Engineer: The target is the bacterial protein Bsl4628, or possibly one domain of it: MHDVREKQREARRKIIRQWAKLPKDKRQSMEGISEFARTAAQQNEKAFVRSRRDPHEKIMGWLLPRAHL

The starting binder is a nanobody, numbered sequentially rather than by an antibody scheme: QVQLQESGGGLVQAGGSLRLSCAASERADNITFMGWYRQAPGKEREFVATIIGGGDLYYADSVKGRFTISRDNAKNTVYLQMNSLKPEDTAVYYCAALVRRGGIARDYWGQGTQVTVSS

Predicted starting complex, target first:
């Protein structure tokens, strides 16, 4: 039986990978990271159906520590 | 225009504590994310901690268990409680925020506050 947390971990890995492929200038501001996270939240709605947290905010939490601002 | 003002830096011996504050100088109703970064001499600026809109907290691995970020929404202020300080925590600490107004998001940075930890 597939774990609900495994679906979100899969989406997280995909989203981080997609973000890392962006041009460097798109990854070096909070504004750019936020734009990416909003789009990623919309594209991955099913991964967050059981989340009590705003998907955009959750994705920002994954990306901000990885960004070289 | 939003301005961020850091305070609370200083000189402390290893094992000591400091509390940093970062206050918005004007009220910013749309502060989405606030956090702390630091830069030691000769090194790149690095992430320390952030608090995100709904209250989620994130920390760099190097500070987990020692530093605590918190927020006072009534004062538009975030705090960084720094305990068990080490010489490698010596840096200029910068407050940063993402503010969205009128559909436009912008990064704002404070001027920084020096933290020096002596051995």
């Amino acid at each position: 039986m597939h774990d609900v947390r495994e679906k979100q971990r899969e989406a997280r890995r995909k989203i981080i990978r997609q973000w890392a492929k962006l041009p460097k200038d798109k990854r070096q501001s909070m504004e750019g990271i936020s734009e990416f996270a909003r789009t990623a939240a919309q594209q991955n709605e099913k991964a967050f159906v059981r989340s009590r947290r705003d998907p955009h905010e959750k994705i920002m939490g994954w990306l901000l520590p990885r960004a070289h601002l | 225009q939003v301005q961020l003002q850091e305070s609370g830096g200083g000189l402390v011996q290893a094992g000591g504590s400091l509390r940093l504050s970062c206050a918005a100088s004007e009220r910013a109703d749309n502060i989405t994310f606030m956090g702390w970064y630091r830069q030691a001499p000769g090194k790149e600026r690095e992430f320390v901690a952030t608090i995100i809109g709904g209250g989620d907290l994130y920390y760099a691995d190097s500070v987990k268990g020692r530093f605590t970020i918190s927020r006072d929404n009534a004062k538009n202020t975030v705090y960084l409680q720094m305990n068990s300080l080490k010489p490698e925590d010596t840096a200029v600490y910068y407050c940063a925020a993402l503010v969205r107004r009128g559909g436009i998001a912008r990064d704002y940075w404070g001027q920084g506050t020096q933290v020096t930890v002596s051995s």

How does it sit?

Analyst: All structures and outcomes here are computed, with predicted complexes and their interface scores standing in for measurements. The nanobody covers a mostly helical surface. In CDR3, Leu98 rests on target Met30 and Glu31, while Asp107 hydrogen-bonds to their backbone. Phe33 in CDR1 meets target Met60, and CDR2 lies along target Arg53, Glu57, Met60 and Gly61. From the framework, Phe47 touches target Pro65, and Tyr37 and Trp109 meet target Leu69.

Engineer: Each step is compared with the parent, the best design so far. What does A96W do?

Analyst: Ala96 in CDR3 only grazes target Met30. The variant scores below the parent and has no reliable predicted pose. Tryptophan is probably too large for the space.

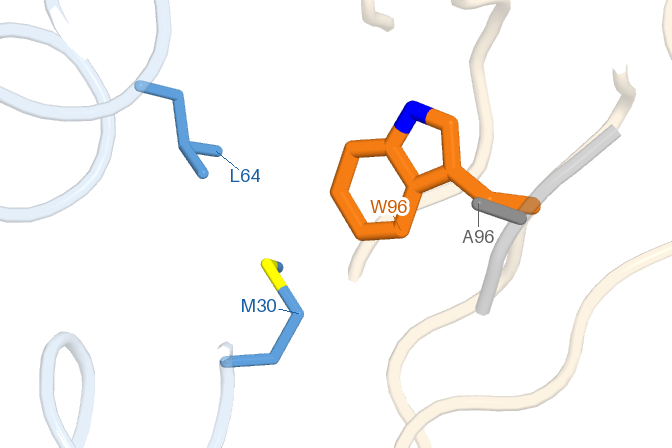
A96W beside target Met30 and Leu64, with the old side chain gray, the new one orange and target residues blue. Throughout, dashed lines are the polar contacts of just the one model drawn; the text goes by what most predictions agree on, which may be fewer bonds.

Engineer: What about I52L, G54V and D56N together in CDR2?

Analyst: Ile52 touches target Glu57 and Met60, Gly54 makes backbone hydrogen bonds to target Arg53 and Glu57, and Asp56 forms a salt bridge with that arginine. The score hardly moves. Leu52 keeps only Met60, and the backbone bonds and salt bridge go. New hydrogen bonds, from Asn56 to target Glu57 and binder Tyr58 to target Arg53, may compensate.

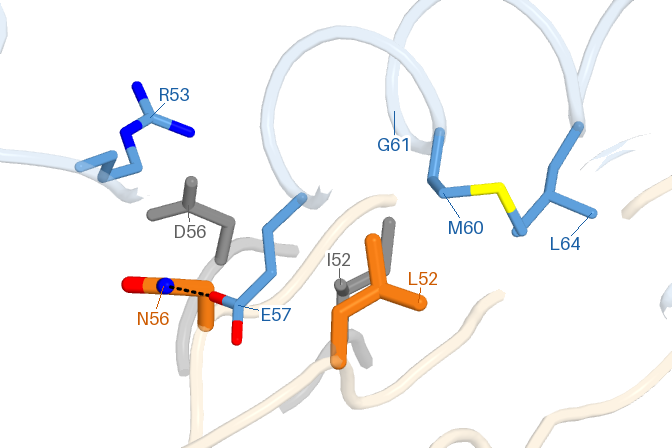
I52L and D56N with target Arg53, Glu57 and Met60.

Engineer: And D56Q alone, replacing the salt-bridge partner of target Arg53?

Analyst: It scores level with the parent. Gln56 still lies against the arginine, so the negative charge seems dispensable.

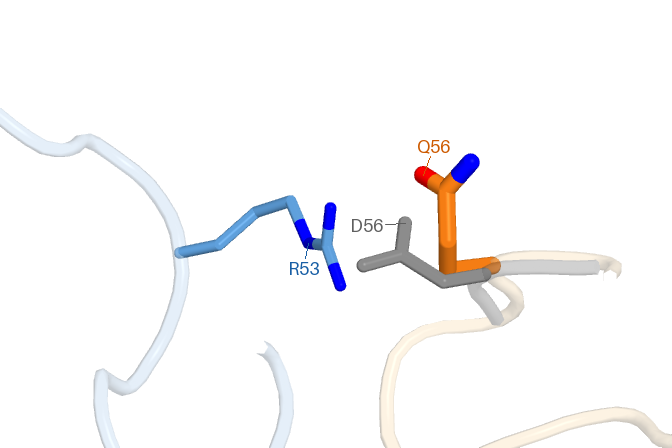
D56Q next to target Arg53.

Engineer: Suppose G54E, D56Y and A105N come together.

Analyst: Gly54 and Asp56 both engage target Arg53, and Ala105 in CDR3 brushes target Glu31. The modelled interface is about as good as before. Glu54 loses the backbone bonds, Tyr56 leans on Arg53, and binder Tyr58 gains a hydrogen bond to it. Asn105 only skims target Glu31 and Ser34. Gains and losses may cancel.

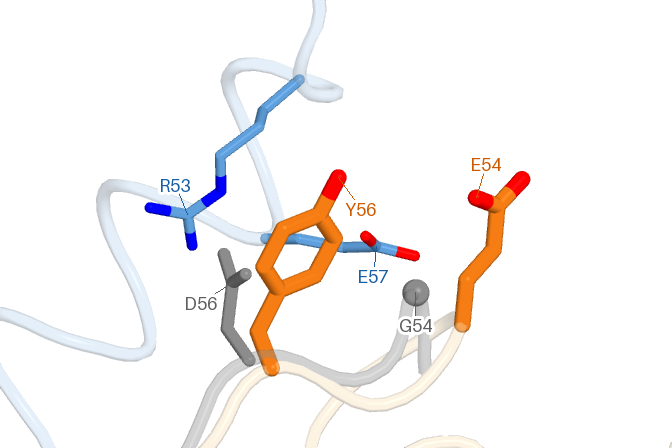
D56Y and G54E near target Arg53 and Glu57.

Engineer: What if A105Y enlarges that alanine near target Glu31?

Analyst: The score stays much the same. Tyr105 reaches target His56 and hydrogen-bonds to it, but binder Ile52, Leu98 and Asp107 lose contact with target Met60, Glu31 and Ser29 respectively, which plausibly offsets the gain.

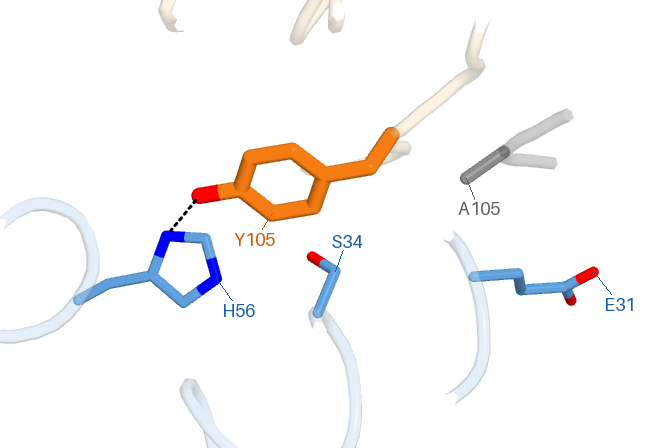
A105Y with target Glu31, Ser34 and His56.

Engineer: How do F33I, G54S and L98R fare?

Analyst: Phe33 covers target Met60, Gly54 bonds to target Arg53 and Glu57, and Leu98 covers target Met30 and Glu31. This variant scores far below the parent and cannot be placed with confidence. Putting a charge against Met30 while shrinking another hydrophobic contact could explain it, though no mutation is isolated.

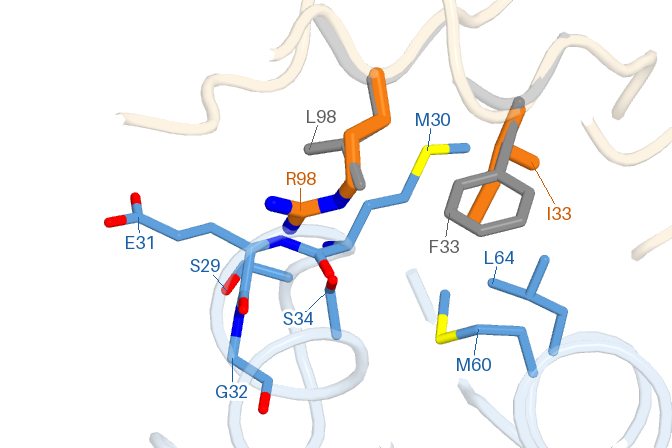
L98R and F33I laid onto the parent's pose, near target Met30, Glu31, Met60 and Leu64.

Engineer: What happens with D107M?

Analyst: Asp107 sits against target Ser29 and Met30 and bonds to the backbone of Met30 and Glu31. The modelled interface deteriorates, and the pose becomes uncertain. Aspartate suits the exposed backbone amides at the start of a helix, and methionine presumably cannot fill that role.

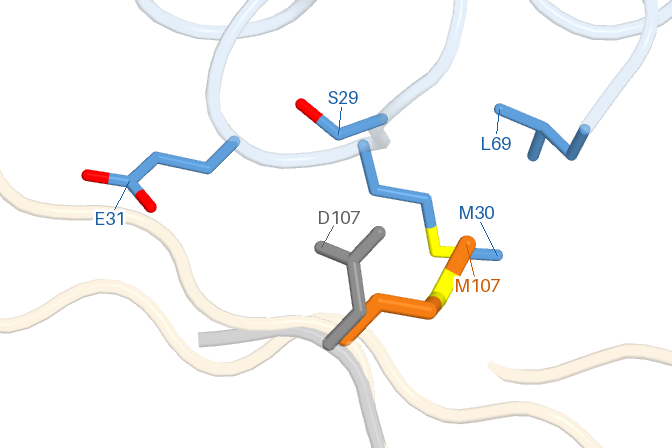
D107M laid onto the parent's pose, by target Ser29, Met30 and Glu31.

Engineer: And D107N, at that same backbone contact?

Analyst: That roughly ties with the parent. Asn107 keeps contact with target Met30 and a backbone hydrogen bond with Glu31, although binder Gly54 loses its bond to target Glu57 and Leu98 slips off Glu31. A small polar group appears to preserve enough of the interaction.

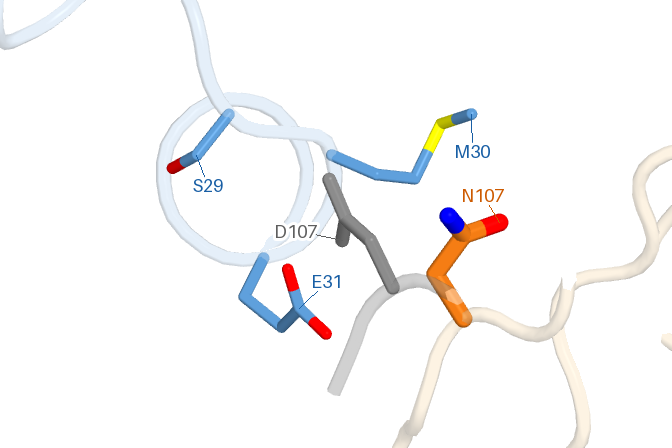
D107N against target Ser29, Met30 and Glu31.

Engineer: What does T50L change?

Analyst: Thr50 in CDR2 scarcely reaches target Leu64. The variant is neither superior nor inferior by the score. Leu50 settles on Leu64 and binder Ala96 on target Met30, but Ile52 leaves target Met60 and Leu98 leaves target Glu31. It looks like an even trade.

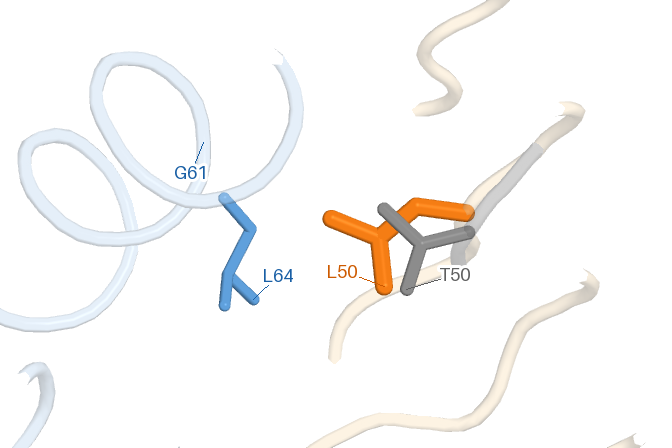
T50L with target Gly61 and Leu64.

Engineer: The parent is still the starting design, then. What about T32E?

Analyst: Thr32 in CDR1 has no consistent contact with the target. With glutamate, the modelled interface improves. Glu32 hydrogen-bonds to target Ser34 and forms a salt bridge with target Arg38, and binder Ala96 closes onto target Met30. The longer acidic side chain likely reaches partners that threonine cannot. T32E is carried forward.

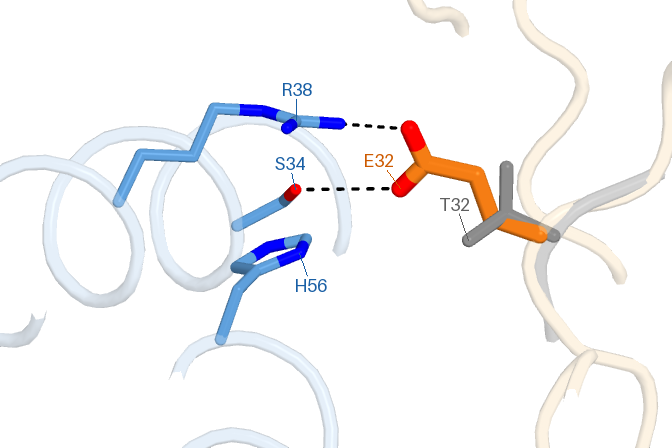
T32E near target Ser34, Arg38 and His56.

Engineer: On that parent, how does I52N do?

Analyst: Ile52 lies on target Glu57 and Met60. The mutant is far inferior by the score. Asn52 barely reaches Glu57, binder Glu32 loses its bond to target Ser34, and binder Ala96 and Trp109 come off target Met30. Since leucine is tolerated in the earlier combination, this position probably needs a hydrophobic side chain.

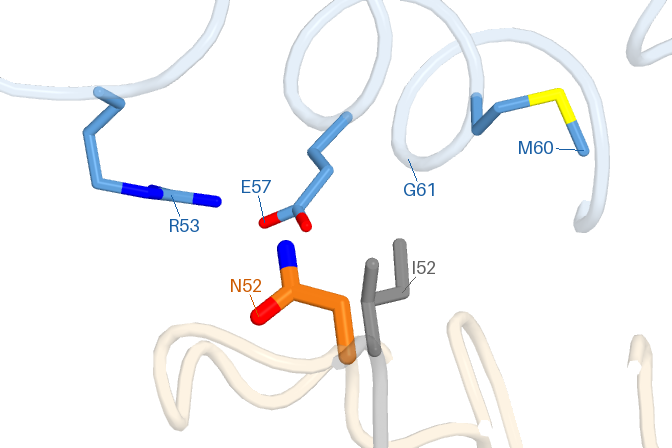
I52N with target Arg53, Glu57, Met60 and Gly61.

Engineer: Take G54E, L98M and D107K as one step.

Analyst: Here Gly54 makes a backbone bond to target Glu57, while Leu98 and Asp107 hold target Met30 and Glu31. The score is about unchanged, but the pose shifts. Lys107 forms a salt bridge with Glu31, Met98 touches that same residue, and Glu54 loses the backbone bond. Binder Phe47 gains target Met30 and Leu69, while Phe33 loses target Met60 and Leu64, and Tyr37 loses Leu69. The new arrangement seems to repay its losses, but the parent stays.

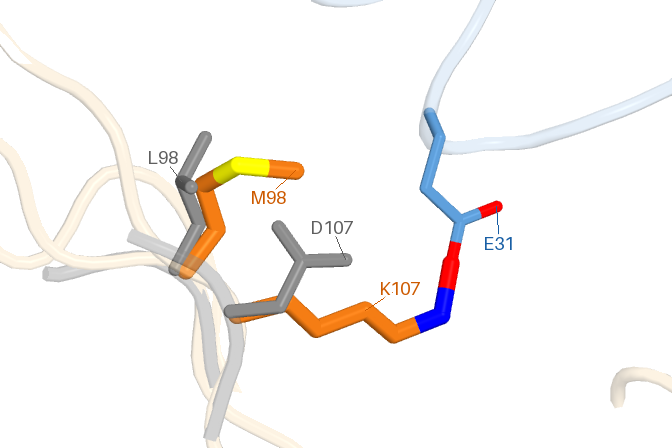
D107K and L98M by target Glu31, with the old binder laid onto the new pose.

Engineer: What of A96V, now that Ala96 rests on target Met30?

Analyst: It scores below the parent. Val96 only grazes Met30, Leu98 loses target Glu31, and Asp107 loses target Ser29 and its bond to the Met30 backbone. As with tryptophan, extra bulk is the likely problem.

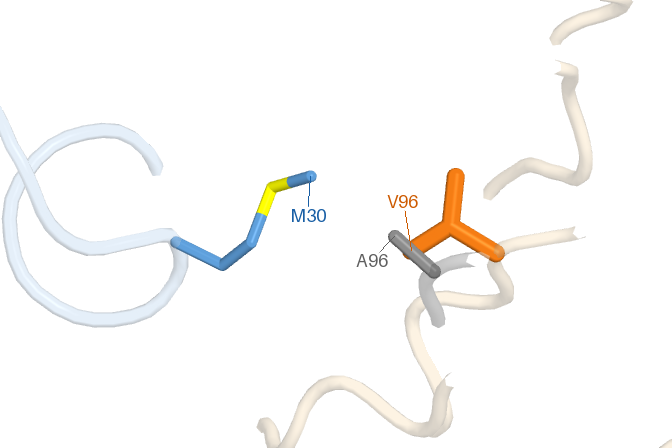
A96V beside target Met30.

Engineer: And A97M, next door?

Analyst: Ala97 has only marginal contact with target Met30. The modelled interface deteriorates. Met97 adds no contact, the same Leu98 and Asp107 interactions disappear, and Asp107 ends up near the like charge of target Glu31. The effect may be indirect, through the shape of CDR3.

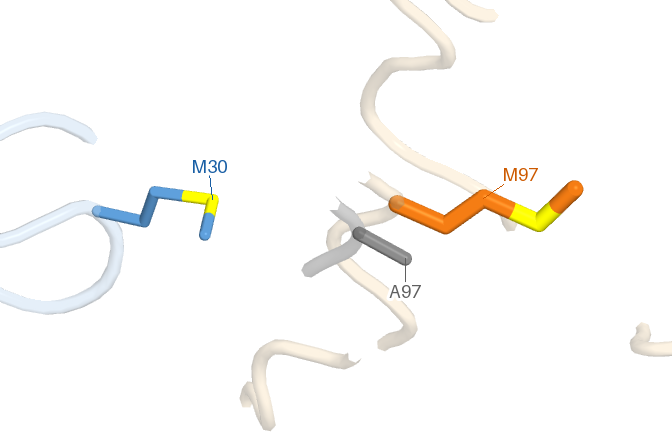
A97M near target Met30.

Engineer: How does D56Y do by itself?

Analyst: Asp56 lies against target Arg53 in a salt bridge. The tyrosine variant scores above the parent and replaces it. Tyr56 stays on Arg53 and binder Ile52 gains target Leu64, though Gly54 loses its bond to target Glu57. A ring may offer arginine a broader surface than aspartate or an amide does. The earlier tie involving D56Y includes other mutations and lacks T32E, so the benefit may depend on context.

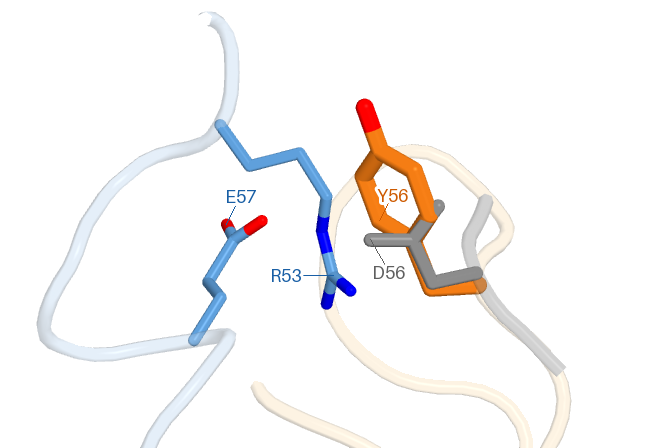
D56Y with target Arg53 and Glu57.

Engineer: With T32E and D56Y in place, what does Y58H do?

Analyst: Tyr58 hydrogen-bonds to target Arg53 and lies over target Gly61. The variant scores alongside the parent and is not kept. His58 still covers Gly61 but loses the bond, while binder Arg100 gains a salt bridge with target Glu35, perhaps balancing it.

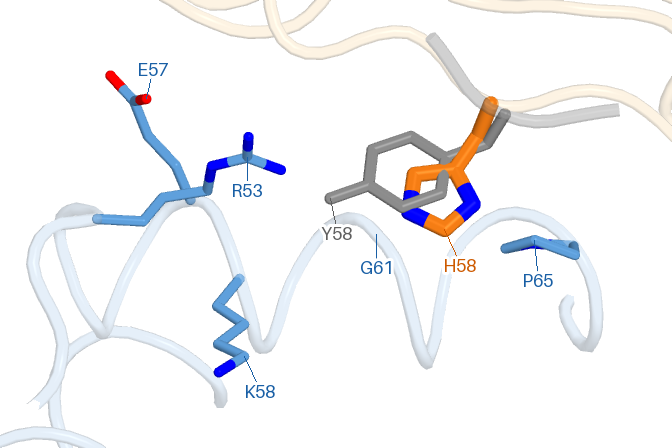
Y58H near target Arg53, Gly61 and Pro65.

Engineer: And Y58H combined with F33L and A105G?

Analyst: Tyr58 has those same contacts, Phe33 now touches target Met30, Met60 and Leu64, and Ala105 rests on target Glu31. The combination is superior by the score and becomes the parent. Leu33 keeps only Leu64, His58 covers Gly61, and Gly105 hardly meets Glu31. Binder Tyr56 gains target Lys58 and Arg100 pairs with target Glu35, while Ile52 leaves Leu64. Y58H alone is neutral, so F33L or A105G probably contributes, but the contacts do not clearly explain the gain.

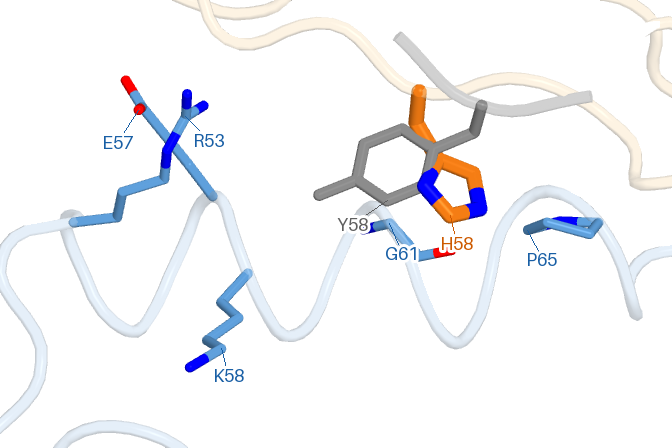
Y58H within the combined variant, with target Arg53, Lys58 and Gly61.

Engineer: What does D107K do alone on this parent?

Analyst: Asp107 still touches target Ser29 and Met30 and bonds to the backbone of Met30 and Glu31. The modelled interface deteriorates sharply. Lys107 keeps contact with Met30 and a backbone bond with Glu31, but loses Ser29 and the Met30 bond. Binder Ala96 also leaves Met30, and binder Arg45 loses its bond to the backbone of target Leu69. A positive charge likely suits this helix start poorly; the earlier tie with lysine comes with other mutations and a different pose.

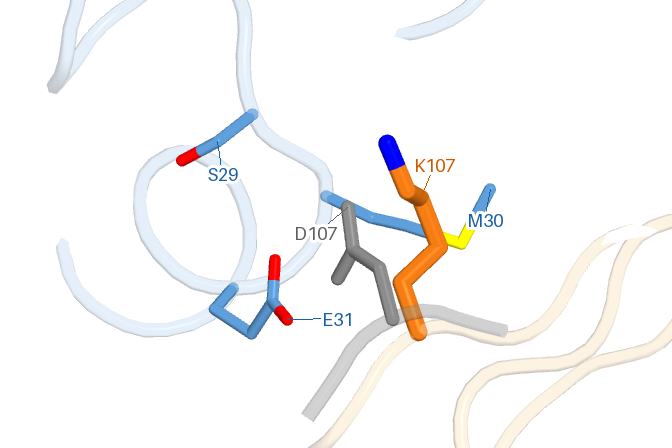
D107K against target Ser29, Met30 and Glu31.

Engineer: Which design is best overall?

Analyst: The one carrying T32E, F33L, D56Y, Y58H and A105G. It scores far above the start, and its interface is predicted with confidence: QVQLQESGGGLVQAGGSLRLSCAASERADNIELMGWYRQAPGKEREFVATIIGGGYLHYADSVKGRFTISRDNAKNTVYLQMNSLKPEDTAVYYCAALVRRGGIGRDYWGQGTQVTVSS

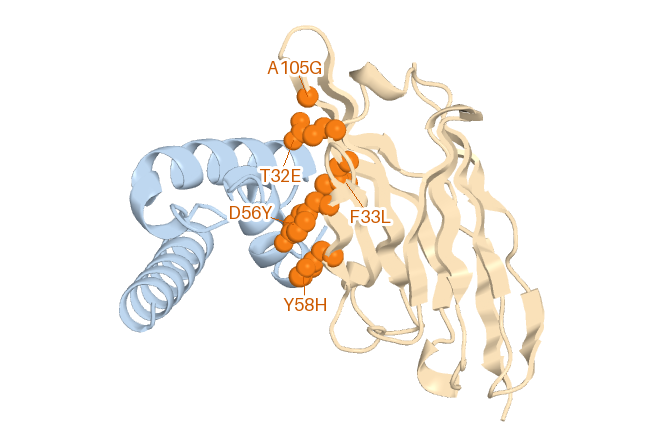
The final complex, with the target pale blue, the binder pale orange and side chains that differ from the start as orange spheres.

Engineer: So what does this target want from a binder?

Analyst: The predictions favor a small hydrogen-bond acceptor at binder position 107, aspartate or asparagine, facing the backbone at target Met30 and Glu31. They favor hydrophobic contacts from Ile52 to target Met60 and probably from Leu98 to target Met30, while Leu33 and the framework aromatics cover target Leu64, Pro65 and Leu69. Around these, they prefer glutamate at 32 near target Ser34 and Arg38, and tyrosine at 56 against target Arg53. Binder positions 50, 58 and 105 are more permissive. The predictions disfavor extra bulk at 96 or 97, a polar residue such as asparagine at 52 and, in this pose, methionine or lysine at 107.